Side-chain substitutions in a nanobody modelled against a lipoyl-binding domain

The surface covered by the starting nanobody combined strands and loops, with a phenylalanine and several prolines lying among acidic side chains. It belonged to a lipoyl-binding domain-containing protein from unclassified Candidatus Omnitrophota, and the sequence used may represent a single domain. Every structure, and every gain, loss or tie described here, was a computational estimate and not a measurement.

Target sequence: MEVEVRVPDFEDVEKVTVSYWHFKEGDQVEEGKDLVEVATEKAVFNIPAPCSGILKTQVVKEGETIRPSEVIAVIQRQ

Starting nanobody: QVQLQESGGGLVQPGGSLRLSCAASGTIYGLLAMGWYRQAPGKERELVASILGRSSINYAESVEGRFTISRDNVKNTLYLQMNSLKPEDTAMYYCRDAFTSSWGQGTQVTVSS

Predicted complex (target, then binder):
Amino acid sequence: MEVEVRVPDFEDVEKVTVSYWHFKEGDQVEEGKDLVEVATEKAVFNIPAPCSGILKTQVVKEGETIRPSEVIAVIQRQ
Amino acid sequence: QVQLQESGGGLVQPGGSLRLSCAASGTIYGLLAMGWYRQAPGKERELVASILGRSSINYAESVEGRFTISRDNVKNTLYLQMNSLKPEDTAMYYCRDAFTSSWGQGTQVTVSS
């Protein structure tokens, strides 16, 4: 089963920039582990993996921007 | 998708306490990106507390030290413990899953003598 990882939407922030991926495509990830660090105008935070599985797709590369609620990664659930 | 249902609101005197619950059902992402929001009549909805990942918790300045967000992944339930309640805390309180942008229907909290 594939699970879409979305950028969380807590505050009025229009865009986030990917600063660093902690894992590569093909890596095993665990639920709750920091997957990717992103930066906003106000803060830097890590997006956690919502489930355990294999990181199948990284949708946005380091240095690129993405909006809240958009898909940033896909995890293949075990 | 995720369905969220709040409960635990009510009428309470100033200085009192309430615990709000937000039960999650459907597709569940471990409640890893959750928030409590509130909206008083005539005001904009505001973030009250959020939890991101295993331990990143943030509170609005107006509630810090009085409110505590927590979750129980066995029961798939998010909580907001509200202590030392003030009339200014009167609002409709909403639970939100920030991964899916899903909202609950809200539960009313009224703090009045």

Residues are numbered sequentially along each chain, without an antibody numbering scheme, and belong to the binder unless assigned to the target. Initially, A33, S50, L52 and A98 gathered around target F10, whose backbone formed a hydrogen bond with framework residue Y37. Y29 and L32 in CDR1 rested on target P50, while in CDR3 F99 covered target P8 and P48 and R96 paired with target D9. Each candidate was made from, and compared with, the best design so far.

1. The first substitution, I51->Y, replaced a CDR2 isoleucine that only grazed target F10. Its predicted effect was positive, and it was carried forward. The tyrosine was equally peripheral, but the pose shifted, with S50 no longer packing on target F10 and L52 leaving target F45. These contacts did not explain the gain.

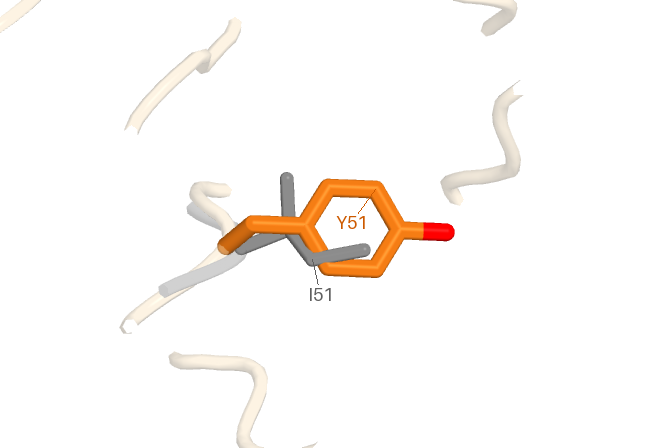
I51->Y, with no target residue near enough to draw; close-ups show old side chains in gray, new ones in orange and target residues in blue. The close-ups each come from a single predicted structure, whose polar contacts are dashed; the text follows the consensus of the predictions, so the two can differ.

2. In I28->T + Y29->F + S56->P + S101->N, the main contact at stake was that of Y29 with target P48 and P50. I28 lightly touched target P50, S56 target A43 and V44, and S101 target D9. The candidate scored far below the best design so far. No reliable complex was obtained, and the loss could not be assigned to any one substitution.

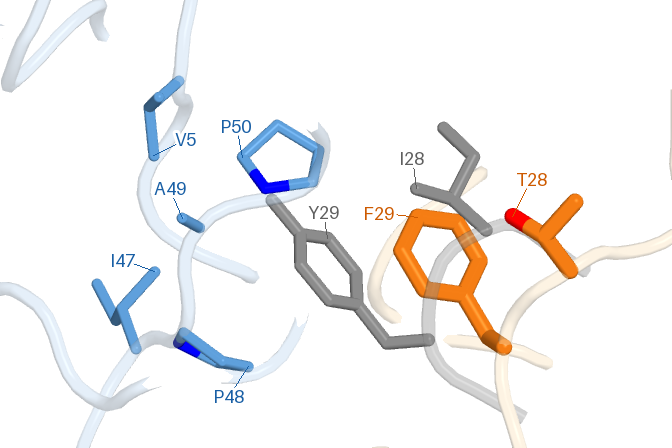
Y29->F and I28->T, with target V5, I47, P48, A49 and P50.

3. S50->W put a large indole in place of a CDR2 serine that now just brushed target F10. It was computed to be strongly unfavorable. W50 did pack on target F10, but the pose moved, A33 and L52 lost that ring, and Y29 left target P48. In these surroundings, the added bulk probably displaced existing packing.

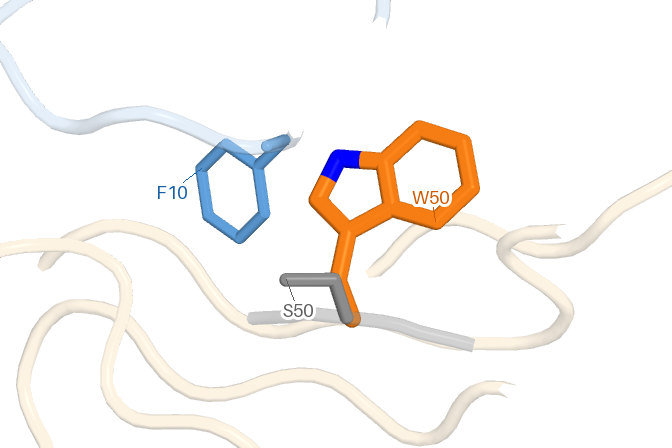
S50->W, with target F10.

4. Y51->V exchanged the tyrosine, still at the margin of target F10, for a small branched residue. The result was far inferior by the score. Valine remained just as marginal, while the salt bridge between R54 and target D34 disappeared. Position 51 may therefore have acted indirectly, through the arrangement of CDR2.

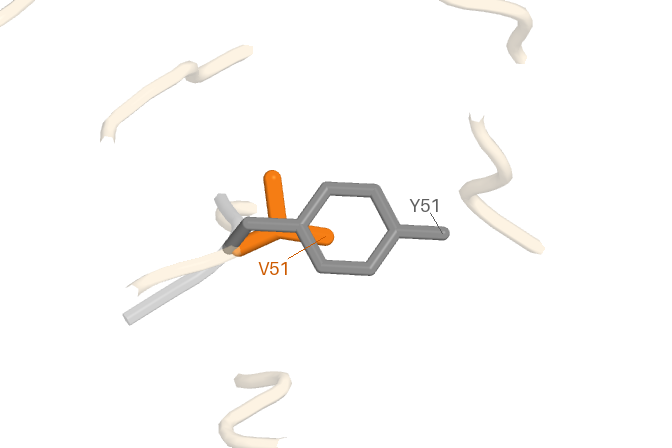
Y51->V, with no target residue close enough to be shown.

5. The candidate L32->F + S50->A + L52->I + S101->E altered all three CDRs. L32 had rested on target P48 and L52 on target F10 and A43, whereas S50 and S101 skimmed target F10 and D9, respectively. The predicted effect was strongly negative, and the binder could not be placed with confidence. Reshaped hydrophobic contacts or a carboxylate near target D9 could have been responsible.

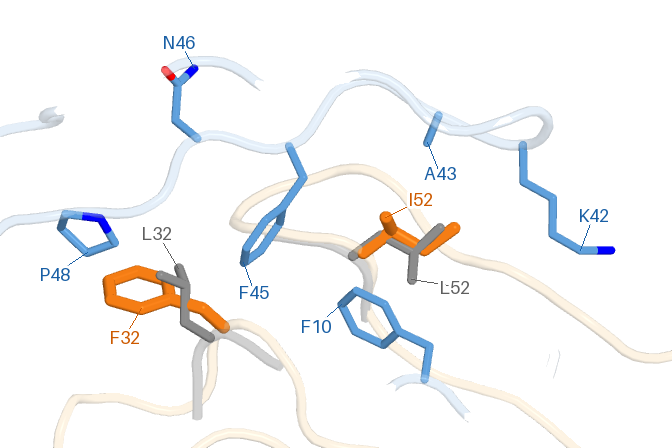
L52->I and L32->F, with target residues including F10, A43, F45 and P48.

6. A98->N enlarged a CDR3 alanine that packed on target F10 and shared a backbone-to-backbone hydrogen bond with target D9. The substitution was expected to hurt severely. No dependable pose emerged, suggesting that a larger, polar side chain did not fit where the two backbones approached so closely.

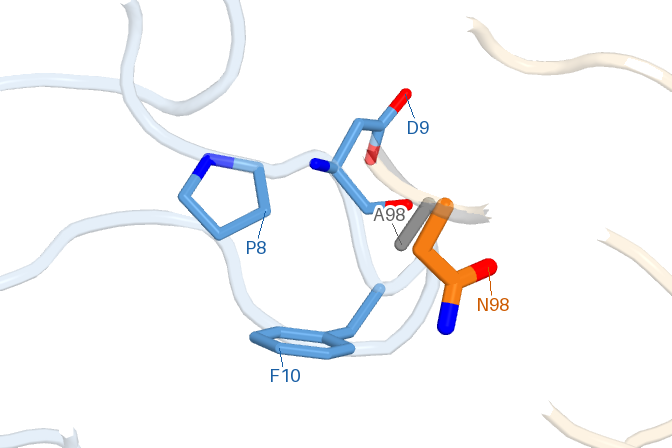
A98->N, with target P8, D9 and F10.

7. S50->W + S56->Q lengthened two CDR2 serines, the first in faint contact with target F10 and the second with target A43 and V44. This pair scored far below the best design so far and gave no trustworthy complex. Glutamine at position 56 was evidently not enough to offset the cost of the tryptophan.

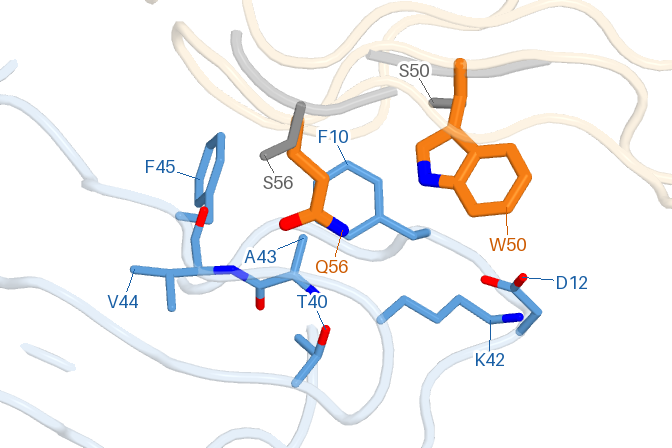
S50->W and S56->Q, with target residues including F10, A43, V44 and F45.

8. Y51->F removed the hydroxyl from the tyrosine that bordered target F10. The predicted effect was essentially neutral, and tyrosine was retained. Phenylalanine made the same glancing contact, so the hydroxyl appeared dispensable.

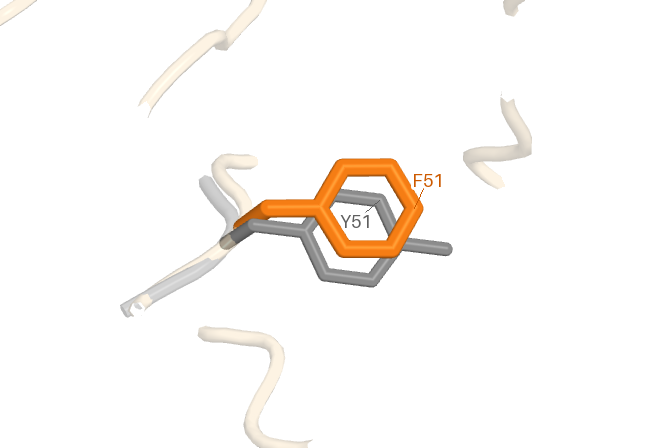
Y51->F, with no target residue within drawing range.

9. Y29->F + L32->I + Y51->R + L52->K changed CDR1 and CDR2 together. Y29 had lain on target P48 and P50, L32 on target P48, and L52 on target F10 and A43, with Y51 at the fringe of target F10. The combination was computed to be highly unfavorable, and its placement was unresolved. A lysine charge in a hydrophobic contact was a plausible cause, although it was not tested alone.

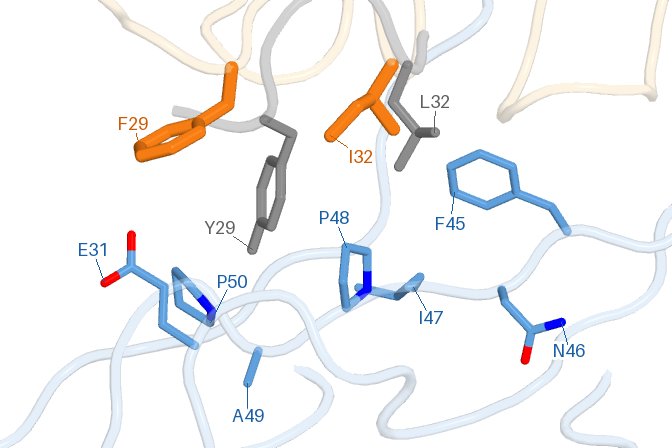
Y29->F and L32->I, with target residues including I47, P48 and P50.

10. S50->F introduced a phenyl ring where serine had scarcely reached target F10. The candidate was greatly inferior by the score. F50 packed on target F10, A33 met target F45 and S101 gained a hydrogen bond to target D9, but A33 and A98 both lost their packing on target F10. As with tryptophan, the ring seemed to compete with its neighbours in this background.

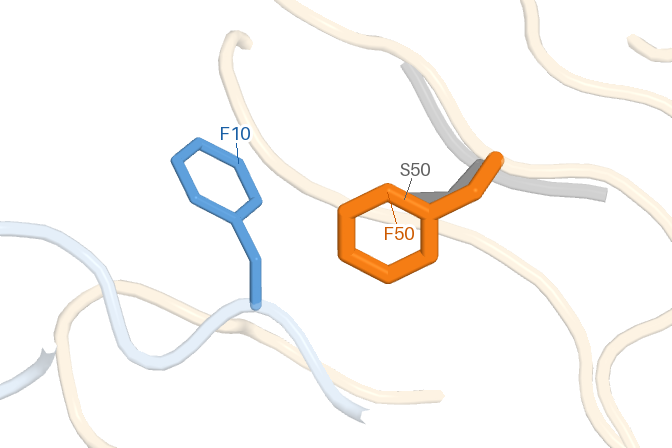
S50->F, with target F10.

11. Y29->N replaced the CDR1 ring spanning target P48 and P50 with a short amide. It was expected to hurt. N29 kept target P48 but lost target P50, and new packing of A98 on target D9 did not compensate. Aromatic rings stack well against proline, and asparagine was probably too small to cover both.

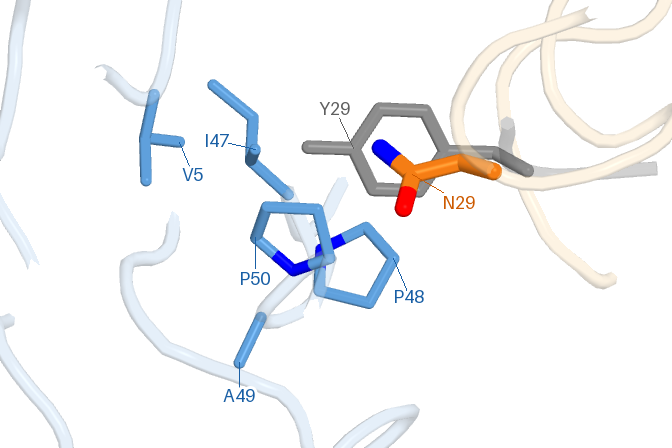
Y29->N, with target V5, I47, P48, A49 and P50.

12. S50->D + L52->V added a charge at the serine skirting target F10 and shortened the leucine that lay on target F10 and A43. The candidate scored below the best design so far. V52 kept both partners and added target F45, while D50 hardly engaged target F10. A carboxylate beside a nonpolar ring may have been costly, but the two effects could not be separated.

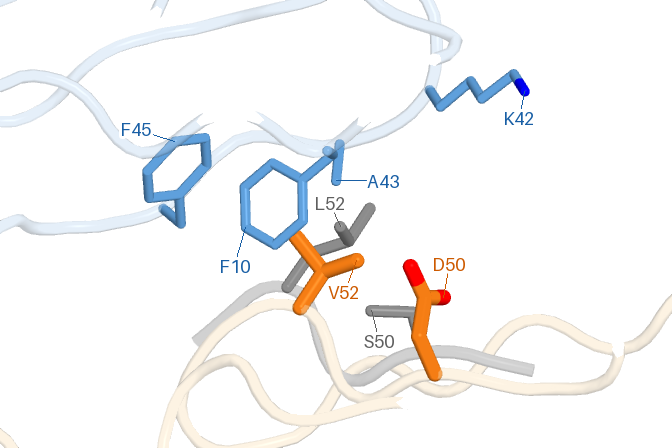
L52->V and S50->D, with target F10, K42, A43 and F45.

13. S50->G + R54->H + A98->K + F99->L affected several anchoring residues. R54 had formed a salt bridge with target D34 and a hydrogen bond to the backbone of target G32. A98 had contacted target D9 and F10, F99 had packed on target P8, and S50 had grazed target F10. The predicted effect was severely negative, with no credible pose. Crowding at position 98 would agree with candidate 6, though any of the substitutions could have contributed.

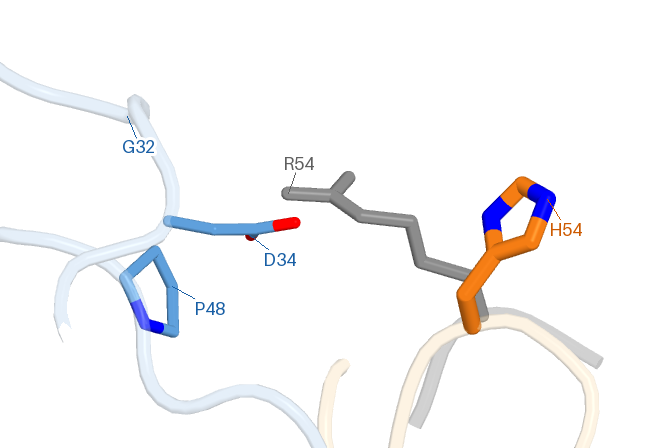
R54->H, with target G32, D34 and P48.

14. S50->W + R54->V + S56->Q + R96->Y replaced two lightly engaged serines and two arginines. S50 had bordered target F10, and S56 target A43 and V44. R54 had bonded to target G32 and D34, and R96 had made salt bridges with target D9 and E11 and a hydrogen bond to the backbone of target D9. The candidate was superior by the score and became the best design so far. In a shifted pose, W50 and Y96 both packed on target F10, Q56 hydrogen-bonded to the backbone of target N46, and V54 only brushed target G32. Y29 and L32 left target P48, gaining target V3 and target G32 and P50, respectively. The contrast with candidate 7 showed that one or both arginine replacements made the difference, perhaps by permitting a pose that accommodated the indole. Aromatic packing apparently outweighed the lost salt bridges, which often contribute little when exposed to water.

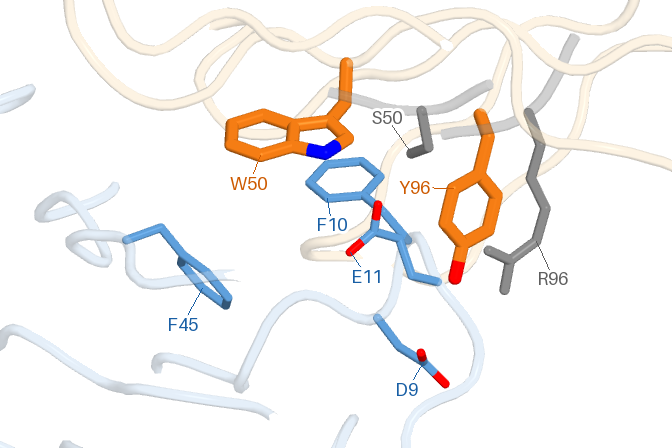
R96->Y and S50->W, with target D9, F10, E11 and F45.

15. G30->H + Y51->I added a side chain to a CDR1 glycine that barely reached target E31, and restored isoleucine at the periphery of target F10. The pair was computed to be favorable, and both substitutions were kept. H30 packed against target E31 and hydrogen-bonded to it, while I51 remained marginal. The histidine offered the more visible explanation, but its contribution was not isolated.

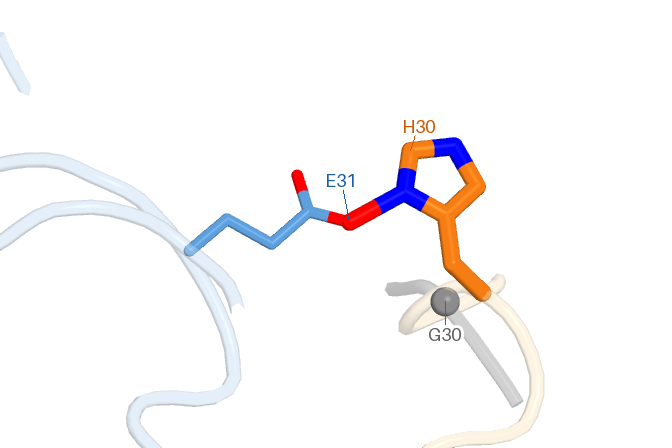
G30->H, with target E31.

16. H30->N exchanged the imidazole that packed on and hydrogen-bonded to target E31 for a smaller amide. It was expected to help and was adopted. N30 still packed on target E31, but its hydrogen bond went to the backbone of target P50. I28 gained packing on target M1 and V3, and Y29 a hydrogen bond to the backbone of target E4. The shorter side chain probably let CDR1 settle against the target's first strand.

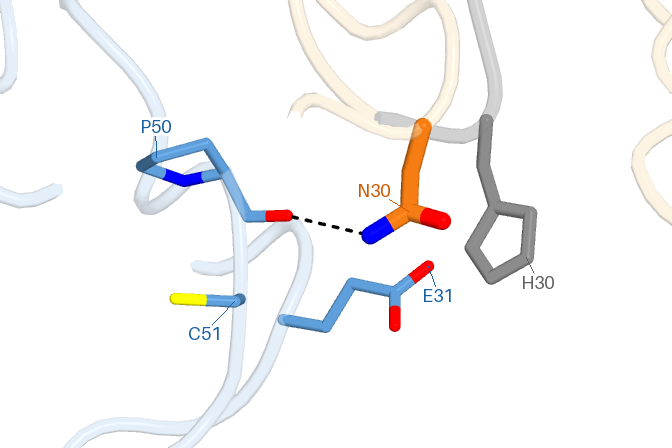
H30->N, with target E31, P50 and C51.

17. G35->P replaced a glycine at the end of CDR1 that lay just within reach of target F10. The candidate scored far below the best design so far, and no convincing complex was found. Proline restricts the backbone and lacks an amide hydrogen, so it may have distorted the strand supporting the binding face.

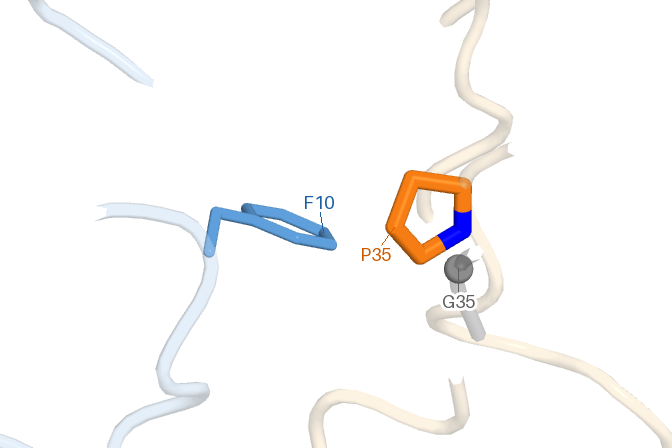
G35->P, with target F10.

Candidate 16 was the best overall, scoring far above the starting nanobody with a confidently predicted interface. Its net substitutions were G30->N + S50->W + R54->V + S56->Q + R96->Y.

Final nanobody: QVQLQESGGGLVQPGGSLRLSCAASGTIYNLLAMGWYRQAPGKERELVAWILGVSQINYAESVEGRFTISRDNVKNTLYLQMNSLKPEDTAMYYCYDAFTSSWGQGTQVTVSS

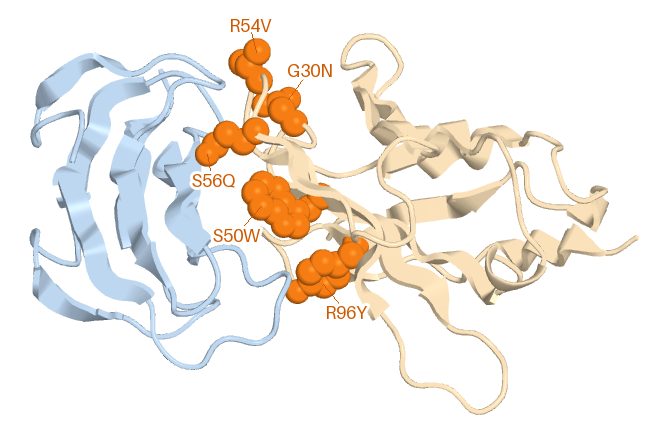
The final complex, with the target in pale blue, the binder in pale orange and side chains that differ from the start as orange spheres.

The predictions favored a binder that enclosed target F10 with aromatic and aliphatic side chains, here Y37, L47, W50, L52, Y96 and A98. Alanine suited the close approach at position 98. A second nonpolar patch, including target V3, P8, P48 and P50, was covered by the rings of Y29 and F99, assisted by I28 and L32. Around these patches, the preferred design directed neutral hydrogen-bonding groups at the target backbone, with N30 meeting target P50, Q56 target N46, Y37 target F10 and Y29 target E4. Arginines paired with the target's acidic residues were not required.

The predictions argued against a short polar residue at position 29, proline at 35 and a larger polar residue at 98. They also disfavored valine at 51 in the earlier pose and, less conclusively, new charges beside target F10. A large ring at position 50 was favored only as part of a combination that also replaced the arginines at 54 and 96, and was disfavored when added alone.